# Antibody contacts on a Pantoea HPt domain

A valine near the start of a target helix is the most distinctive residue of this site: both antibody chains meet over its side chain, and the light chain hydrogen-bonds to its backbone. The target is an HPt domain-containing protein from Pantoea, possibly just one domain of it, and the binder is an antibody Fv. Every structure and outcome here is a model's prediction, not an experimental finding.

Target sequence: MMDRQFEDTMMALMVTTLTEDLAKMKRLSLPDDNIRIADLVHRMTGSLRIAHQTRLAQACLHFEAQCRHGTTKTAVPDVMYKALQQRLEHYLLRLRHAITLADVTEEND

Starting design: VH: EVQLVQSGPELKKPGASVKVSCKASGYDITYYPMNWVRQAPGQGLEWMGWILPLLDQTTYADDFKGRFVFSLDTSVSTAYLQISSLKAEDTAVYYCERLSYDSNWGQGTLVTVSS VL: DIQVTQSPSSLSASVGDRVTITCITSTDVKNSVNWYQQKPGKVPKLLISGASSLQPGVPSRFSGSGSGTDFTLTISSLQPEDVATYYCLQSYDVSLTFGQGTKVEIK

Backbone model:
């Protein structure tokens, strides 16, 4: 009972946080915003680890390192930044869908 | 240090299939997109798509959705391009490329489709 | 998909001439344009990344400029070893696009 309410609250908070962070990412661009992008991705890495999204968290960690320590010649290409955004959006949609299904199930129970 | 070594030339008949390999060394193939690029004889470079294991993502150019399939085996650090139902217009050199600002190209694989 | 129009499709110039090749994209790609050189019978080679960043070992007579939709590769003094086909590539979106190429020859 308490564990389930806590998990639902954490999931809802994660949806809110990821929604805001993805909106910020879409307004930023490489290379000019590389530090701002790295800071956002760092935050998302932590949230994704808590949610047990190991592969996606690993991708974010790799992306952050390239943004912080890369030069123009070693910076993450824009195509990878766009691909990461698409992947995070897909995860966010799956997470929102999971919340909707949980709400419907509780109402019918 | 980084090397991409592709499989040898192929001579095929229309309707057959071919699988081109691209073996990577000097880096972890998991973390970088593997680009596939086609060049028909006397023609320009044509982007086919890329595969990235880290994101579990494969992206195909519109003209290459269907008969062209990218795959990858990280345990042997090898990317693959499979072309089914080969047509004469598939005759080309096929390149793999590690997509990064430190660009590395395979040597190319000539696929000839002839009756 | 983002369209990329490269011009000219071919050119002939004398050794020492200044050569200019242009790429125009259908939408703003910031500075996400690469330039490649392909010598006859060879694999392509990256010359310039990010519109203007010269790759290590590329002669300084090569330069790139532009942002947004208009991009230029310049060879300040054409040399015999520069005979090649040159390609631009936009890498801004997940769907990449090559220009059609510019074949450079010596008169």
């Amino acid at each position: 009972m308490m564990d389930r309410q806590f998990e639902d609250t954490m999931m809802a908070l994660m949806v809110t946080t990821l929604t805001e962070d993805l909106a910020k990412m879409k307004r930023l661009s490489l290379p000019d915003d590389n530090i701002r992008i790295a800071d956002l991705v760092h935050r998302m890495t932590g949230s994704l680890r808590i949610a047990h999204q190991t592969r996606l968290a690993q991708a974010c960690l790799h992306f952050e390192a390239q943004c912080r320590h890369g030069t123009t010649k070693t910076a993450v290409p824009d195509v990878m930044y766009k691909a990461l955004q698409q992947r995070l959006e897909h995860y966010l949609l799956r997470l929102r869908h999971a919340i909707t299904l949980a709400d419907v199930t509780e109402e019918n129970d | 240090e980084v090397q991409l070594v592709q499989s040898g030339p192929e001579l095929k008949k229309p309707g057959a299939s071919v699988k081109v390999s691209c073996k990577a060394s000097g880096y972890d193939i998991t973390y970088y997109p593997m680009n596939w690029v086609r060049q028909a004889p006397g023609q320009g470079l044509e982007w086919m798509g890329w595969i990235l294991p880290l994101l579990d993502q494969t992206t195909y150019a519109d003209d290459f959705k269907g008969r062209f399939v990218f795959s990858l085996d990280t345990s042997v650090s090898t990317a693959y391009l499979q072309i089914s139902s080969l047509k004469a217009e598939d005759t080309a050199v096929y390149y793999c490329e590690r997509l990064s600002y430190d660009s590395n190209w395979g040597q190319g694989t000539l696929v000839t489709v002839s009756s | 998909d983002i369209q990329v129009t490269q011009s000219p499709s071919s050119l002939s110039a004398s050794v020492g001439d200044r050569v200019t090749i242009t790429c125009i994209t259908s939408t703003d790609v910031k500075n996400s344009v690469n330039w490649y050189q392909q010598k006859p019978g060879k694999v392509p080679k990256l010359l310039i990344s990010g519109a203007s960043s010269l790759q290590p070992g590329v002669p300084s007579r090569f330069s790139g400029s532009g942002s947004g939709t208009d991009f230029t590769l310049t060879i300040s003094s054409l040399q015999p070893e520069d005979v090649a086909t040159y390609y631009c590539l936009q890498s801004y979106d997940v769907s990449l696009t090559f220009g059609q190429g510019t074949k450079v020859e010596i008169k």

Numbering is sequential along each chain. Binder residues are marked heavy or light, and all others belong to the target. Each variant is made from and compared with the parent, the best design so far.

At the start, heavy Trp50, light Val94 and light Leu96 surround that valine, Val79, while light Ser91 supplies the backbone bond. Heavy CDR-H2 lies across the helices bearing Arg55 and Arg87, and light Ser32 hydrogen-bonds to Asp78.

## The Val79 to Arg87 helix and its edges

The first variant has methionine in place of heavy Trp50 and serine in place of light Val94. It underperforms the starting design in silico and is dropped. Methionine still reaches Val79 but loses the tryptophan's contact with Ala83. Serine keeps no stable contact where valine touched Val79, Lys82, Ala83 and Gln86. Both side chains shrink, probably leaving this helix face less well covered.

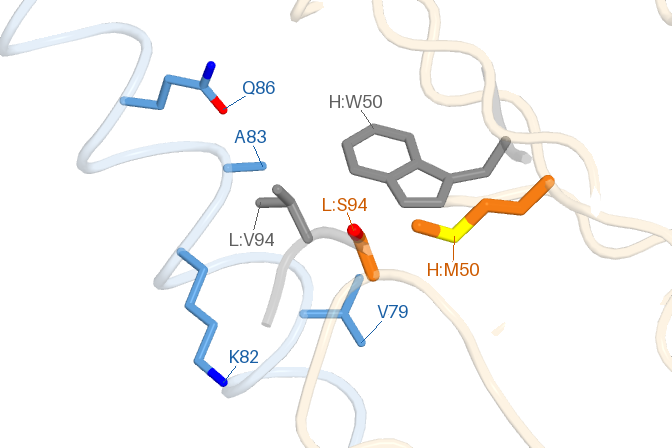
Serine in place of light Val94 and methionine in place of heavy Trp50 near Val79, Lys82, Ala83 and Gln86, with old side chains gray, new ones orange and target residues blue. Only one of the repeated predictions is pictured each time, with dashes for its possible hydrogen bonds; the text follows the consensus of the predictions, so the two can differ.

With methionine in place of heavy Gln57 and aspartate in place of heavy Tyr101, the next variant outperforms in silico and becomes the parent. Glutamine's hydrogen bond to Gln86 gives way to methionine lying against Ala83 and Arg87, and heavy Leu52 gains contact with Met80. Aspartate only grazes the target loop where tyrosine rested on Lys73, Thr74 and Pro77. Methionine suits an alanine and an arginine's aliphatic stem, though neither edit is tested alone.

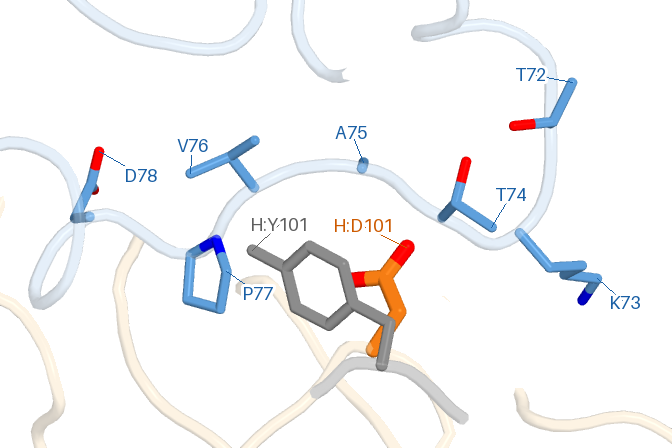
Aspartate in place of heavy Tyr101 beside the target stretch from Thr72 to Asp78.

Phenylalanine in place of heavy Tyr31, paired with leucine in place of heavy Met57, underperforms in silico, so the parent stays. Either ring contacts His62, but leucine keeps only Ala83 and misses Arg87. The light chain also loses its backbone bond and Leu96 contact with Val79, along with its touch on Gln86, suggesting that the effect spreads beyond the edited positions.

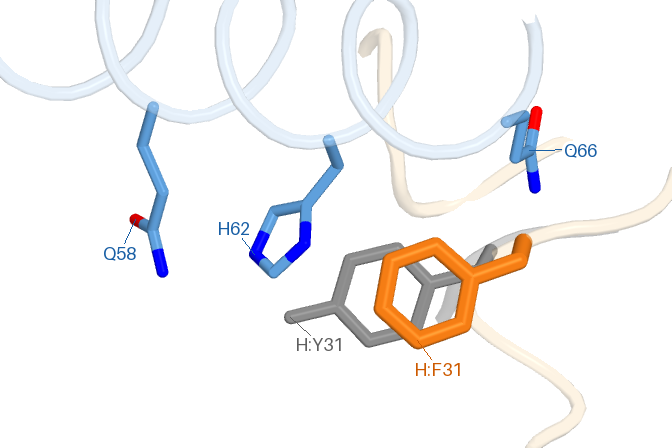
Phenylalanine in place of heavy Tyr31 near Gln58, His62 and Gln66.

Next come isoleucine in place of heavy Met57, glutamate in place of heavy Asp101 and leucine in place of light Val94. In silico, the combination underperforms and is set aside. Isoleucine retains Ala83 and Arg87, glutamate settles against Ala75, and leucine keeps Lys82 and Ala83 but not Gln86. Heavy Trp50 loses Ala83 and heavy Leu52 loses Met80, so even conservative edits may disturb neighbouring packing.

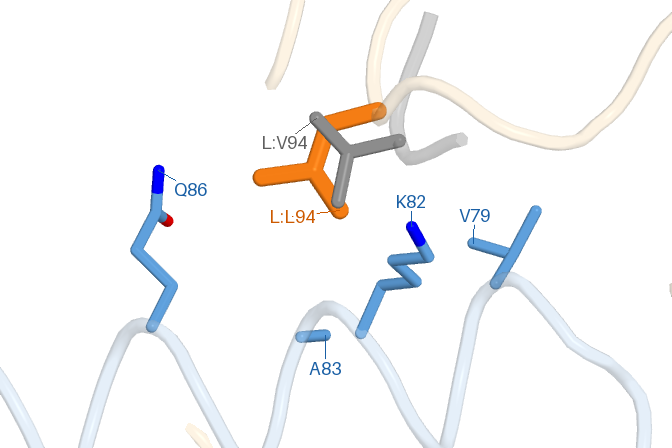
Leucine in place of light Val94 near Val79, Lys82, Ala83 and Gln86.

## CDR-H2 and the central surface

Another variant carries lysine in place of heavy Tyr31, asparagine in place of heavy Leu52 and asparagine in place of light Leu96. It underperforms heavily in silico and is discarded. The original side chains contact His62, Met80 and Val79, respectively, whereas the variant cannot be placed reliably on the target. Polar groups probably suit the methionine and valine poorly, but no single edit can be blamed.

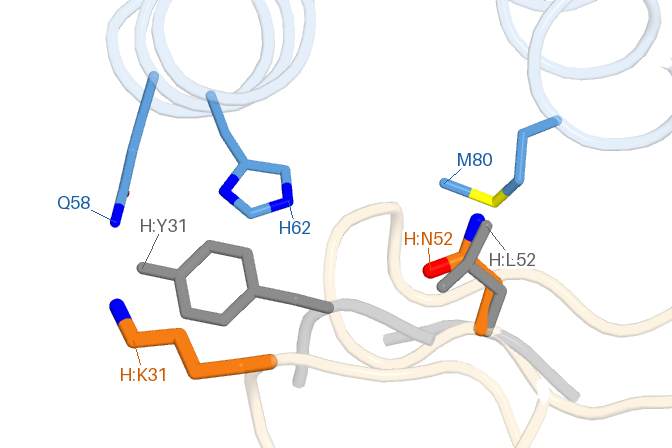
Lysine in place of heavy Tyr31 and asparagine in place of heavy Leu52, overlaid on the parent's pose near Gln58, His62 and Met80.

Serine in place of heavy Leu55, with isoleucine in place of light Ser32, underperforms in silico by a wide margin, leaving the parent unchanged. Again, no dependable binding arrangement is predicted. In the parent, the leucine nestles against Ala83, Leu84 and Arg87, with a backbone hydrogen bond to Arg87. Serine is probably too small to fill that space, and isoleucine lacks the hydroxyl that light Ser32 offers Asp78.

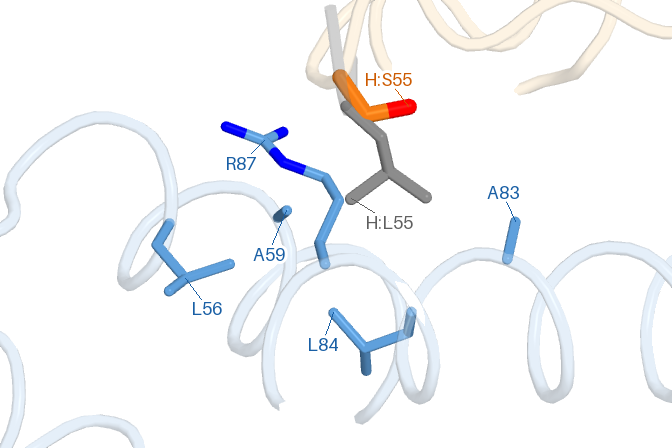
Serine in place of heavy Leu55 near Leu56, Ala59, Ala83, Leu84 and Arg87.

Aspartate in place of heavy Pro53 and glutamate in place of heavy Asp56 together outperform the parent in silico, and both are carried forward. The new aspartate keeps proline's backbone hydrogen bond to Arg55 and adds a salt bridge to it. Glutamate preserves its predecessor's salt bridge with Arg55, lies along that side chain and also pairs with Arg87. Well-placed negative charge between the arginines is a plausible explanation.

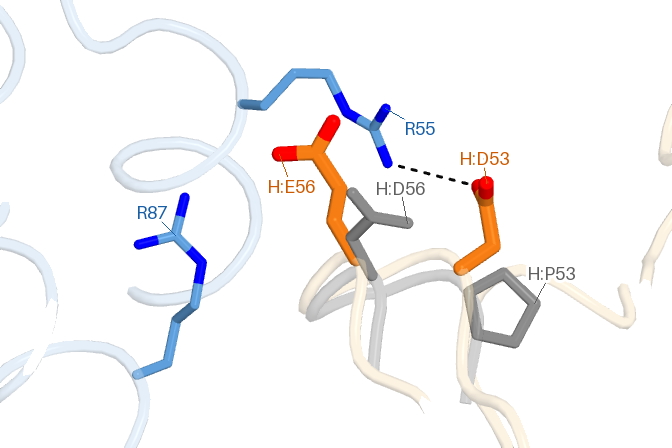
Glutamate in place of heavy Asp56 and aspartate in place of heavy Pro53, with Arg55 and Arg87.

The following variant takes alanine in place of heavy Asp53 and leucine in place of light Val94. It underperforms in silico and is not kept. Alanine loses both the salt bridge and the backbone bond to Arg55, while leucine again gives up Gln86. Heavy Trp50 loses Ala83, and light Ser91 and light Leu96 disengage from Val79. A new hydrogen bond from heavy Asp101 to the Ala75 backbone apparently does not compensate.

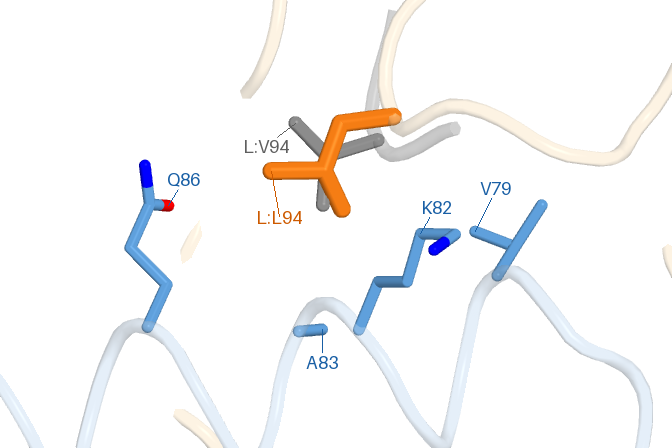
Leucine in place of light Val94, shown with Val79, Lys82, Ala83 and Gln86.

## Pro77, Asp78 and the surrounding loops

Threonine in place of heavy Asp28, isoleucine in place of heavy Pro33 and phenylalanine in place of heavy Leu99 yield a variant that outperforms in silico. It is the new parent. Isoleucine adds Val79 to proline's contact with Met80, and phenylalanine adds Pro77 to leucine's contact with Val79. Heavy position 28 makes no lasting contact either way. Fuller cover of this hydrophobic patch is the likely benefit, although the edits are not separated.

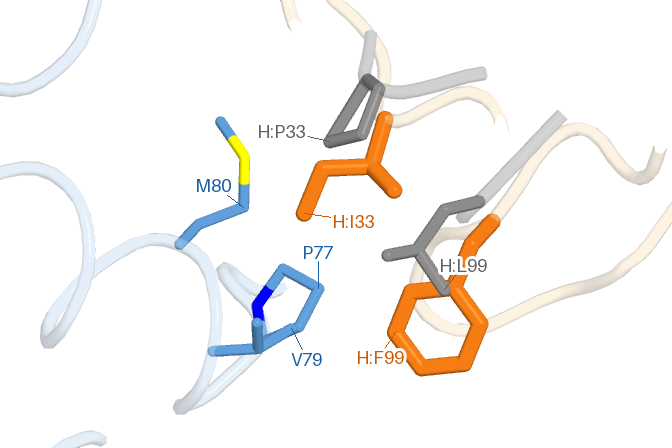
Isoleucine in place of heavy Pro33 and phenylalanine in place of heavy Leu99 around Pro77, Val79 and Met80.

Glutamate in place of heavy Asp53 arrives with threonine in place of light Ser91 and asparagine in place of light Tyr92. This set underperforms in silico, and the parent stands. Glutamate and threonine preserve the bonds to Arg55 and Val79. Asparagine makes a backbone hydrogen bond to Lys82 but loses the tyrosine's packing against Asp78 and Lys82. Light Lys30 also comes close to Lys82, so lost ring contact and charge repulsion may both contribute.

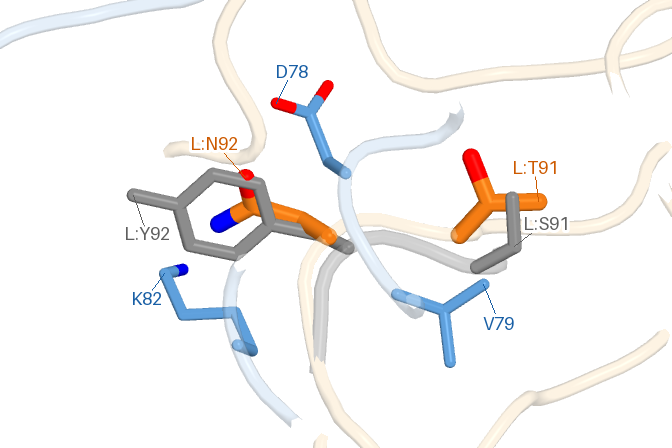
Asparagine in place of light Tyr92 and threonine in place of light Ser91 near Asp78, Val79 and Lys82.

A variant with leucine in place of heavy Tyr31 and arginine in place of light Lys30 roughly matches the parent in silico and is not adopted. Leucine maintains contact with His62, so a ring may be dispensable there. Where lysine only brushed Ser29, arginine forms a salt bridge with Asp78 and a hydrogen bond to the target's Leu30 backbone. The contacts do not explain why these additions bring no net gain.

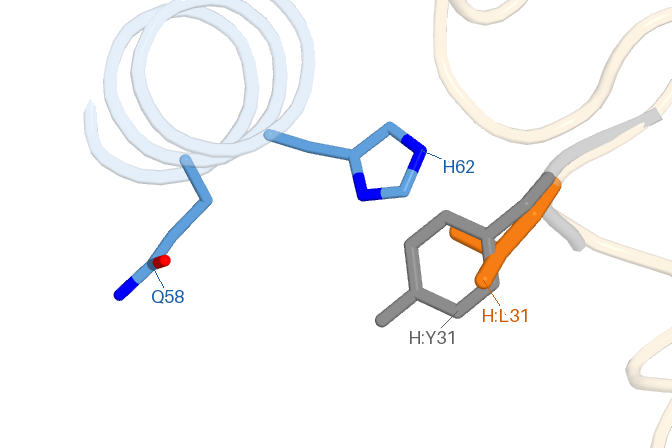
Leucine in place of heavy Tyr31 near Gln58 and His62.

Given aspartate in place of heavy Ser100 and glycine in place of light Leu96, the design underperforms sharply in silico, and both edits are dropped. Aspartate, like serine, only skims Pro77. Glycine removes the side chain resting on Val79. The backbone bond to Val79 goes too, as does the packing of heavy Phe99 against Pro77 and of light Ser32 against Asp78. A cavity beside Val79 could account for this loosening, though the added charge may also matter.

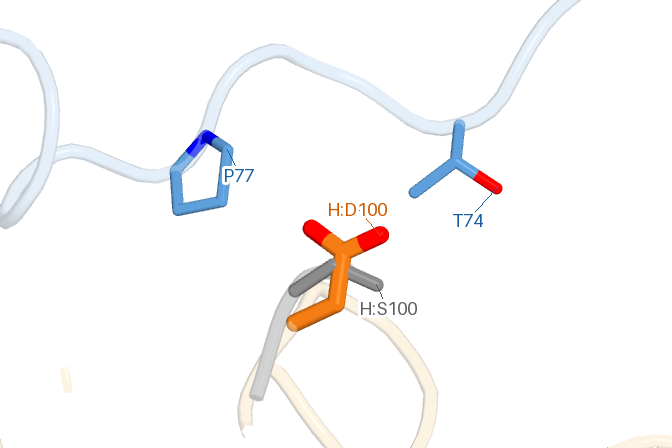
Aspartate in place of heavy Ser100 near Thr74 and Pro77.

## The light chain along Asp78 to Arg87

The next edits are aspartate in place of heavy Glu56, tyrosine in place of light Ser32 and proline in place of light Val94. Together they underperform greatly in silico and are not retained. The shorter acid loses Arg55. Tyrosine still touches Asp78 but hydrogen-bonds to the target's Leu30 backbone instead, and proline trades Ala83 for Val79. Light Ser91 loses its bond to Val79, while light Tyr92 leaves Asp78 and bonds to Lys82 only through backbone.

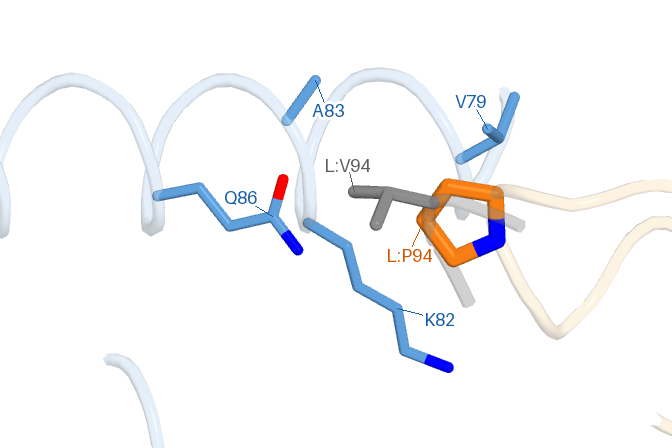
Proline in place of light Val94 near Val79, Lys82, Ala83 and Gln86.

Lysine in place of light Ser32, alongside tyrosine in place of light Val94, underperforms markedly in silico, so the parent remains. Despite its complementary charge, lysine forms no salt bridge with Asp78 and swaps serine's hydrogen bond for one to the target's Leu30 backbone. Tyrosine leaves Lys82 and Ala83 to bond with Gln86. Light Ser91 and light Tyr92 suffer the same losses as in the preceding variant, suggesting that bulk at light 32, edits at light 94, or both unsettle CDR-L3.

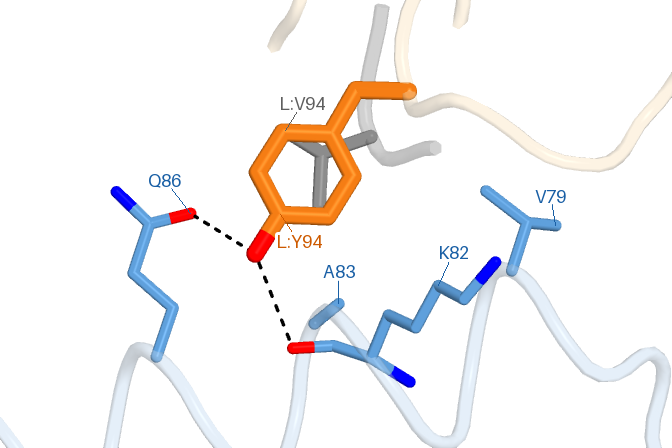
Tyrosine in place of light Val94 near Val79, Lys82, Ala83 and Gln86.

Glutamine in place of heavy Leu55, tyrosine in place of heavy Asp102 and glutamate in place of light Val94 make a variant that underperforms in silico and is left behind. The binder shifts on the target. Glutamine abandons Ala83, Leu84 and Arg87 for Arg55, tyrosine reaches Thr74 where aspartate had no stable contact, and glutamate trades Lys82 for Gln86 and a salt bridge with Arg87. Despite new contacts with Leu56, Gln66 and Thr72, heavy Asp53 loses Arg55 and heavy Leu54 loses Ala59. This fits an anchoring role for heavy Leu55.

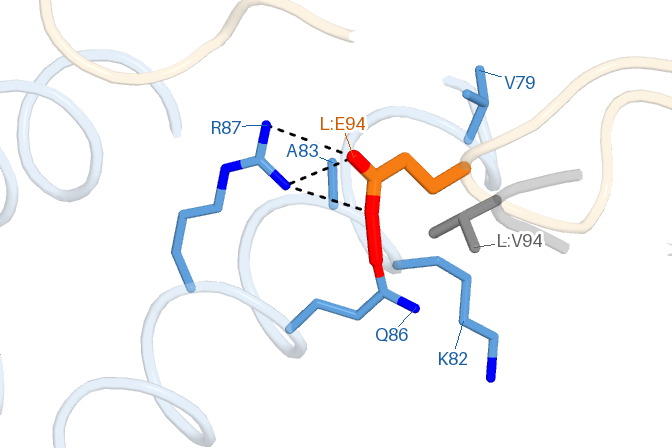
Glutamate in place of light Val94 near Val79, Lys82, Ala83, Gln86 and Arg87.

## The complete interface

The overall best design is the variant that introduces heavy Thr28, Ile33 and Phe99, inheriting heavy Asp53, Glu56, Met57 and Asp101. Its light chain is unchanged. It far outperforms the starting design in silico, with a confidently predicted interface.

Final design: VH: EVQLVQSGPELKKPGASVKVSCKASGYTITYYIMNWVRQAPGQGLEWMGWILDLLEMTTYADDFKGRFVFSLDTSVSTAYLQISSLKAEDTAVYYCERFSDDSNWGQGTLVTVSS VL: DIQVTQSPSSLSASVGDRVTITCITSTDVKNSVNWYQQKPGKVPKLLISGASSLQPGVPSRFSGSGSGTDFTLTISSLQPEDVATYYCLQSYDVSLTFGQGTKVEIK

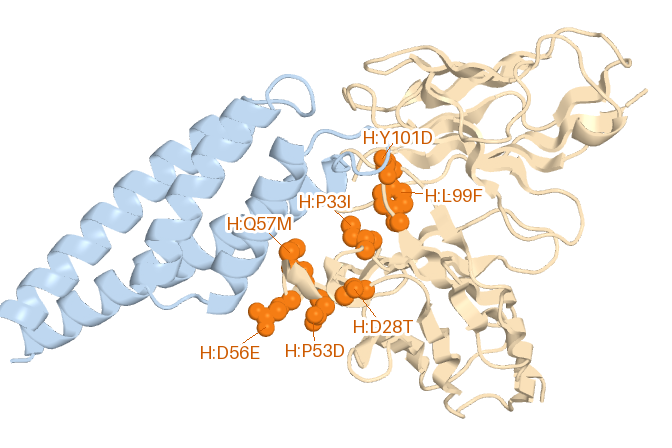
The final complex, with the target pale blue, the binder pale orange and side chains that differ from the start as orange spheres.

The predictions favor close hydrophobic cover of Pro77, Val79 and Met80, supplied by heavy Ile33, Trp50, Leu52 and Phe99 with light Leu96. Along Ala83, Leu84 and Arg87, they favor nonpolar side chains such as heavy Leu55 and the flexible heavy Met57. Arg55 suits the acidic pair of heavy Asp53 and Glu56, whose bridge to Arg87 does not persist in the final model. His62 accepts tyrosine or, apparently, leucine at heavy 31.

On the light chain, the predictions favor small, hydrogen-bonding Ser32 at Asp78, the Ser91 backbone bond to Val79, aromatic Tyr92 against Asp78 and Lys82, and compact Val94 against Lys82 and Ala83. They argue against small or polar replacements in the hydrophobic centre, bulk at light 32, replacing light Val94, and gaining peripheral bonds at the cost of central contacts. Because every variant combines edits, these position-by-position preferences remain inferences.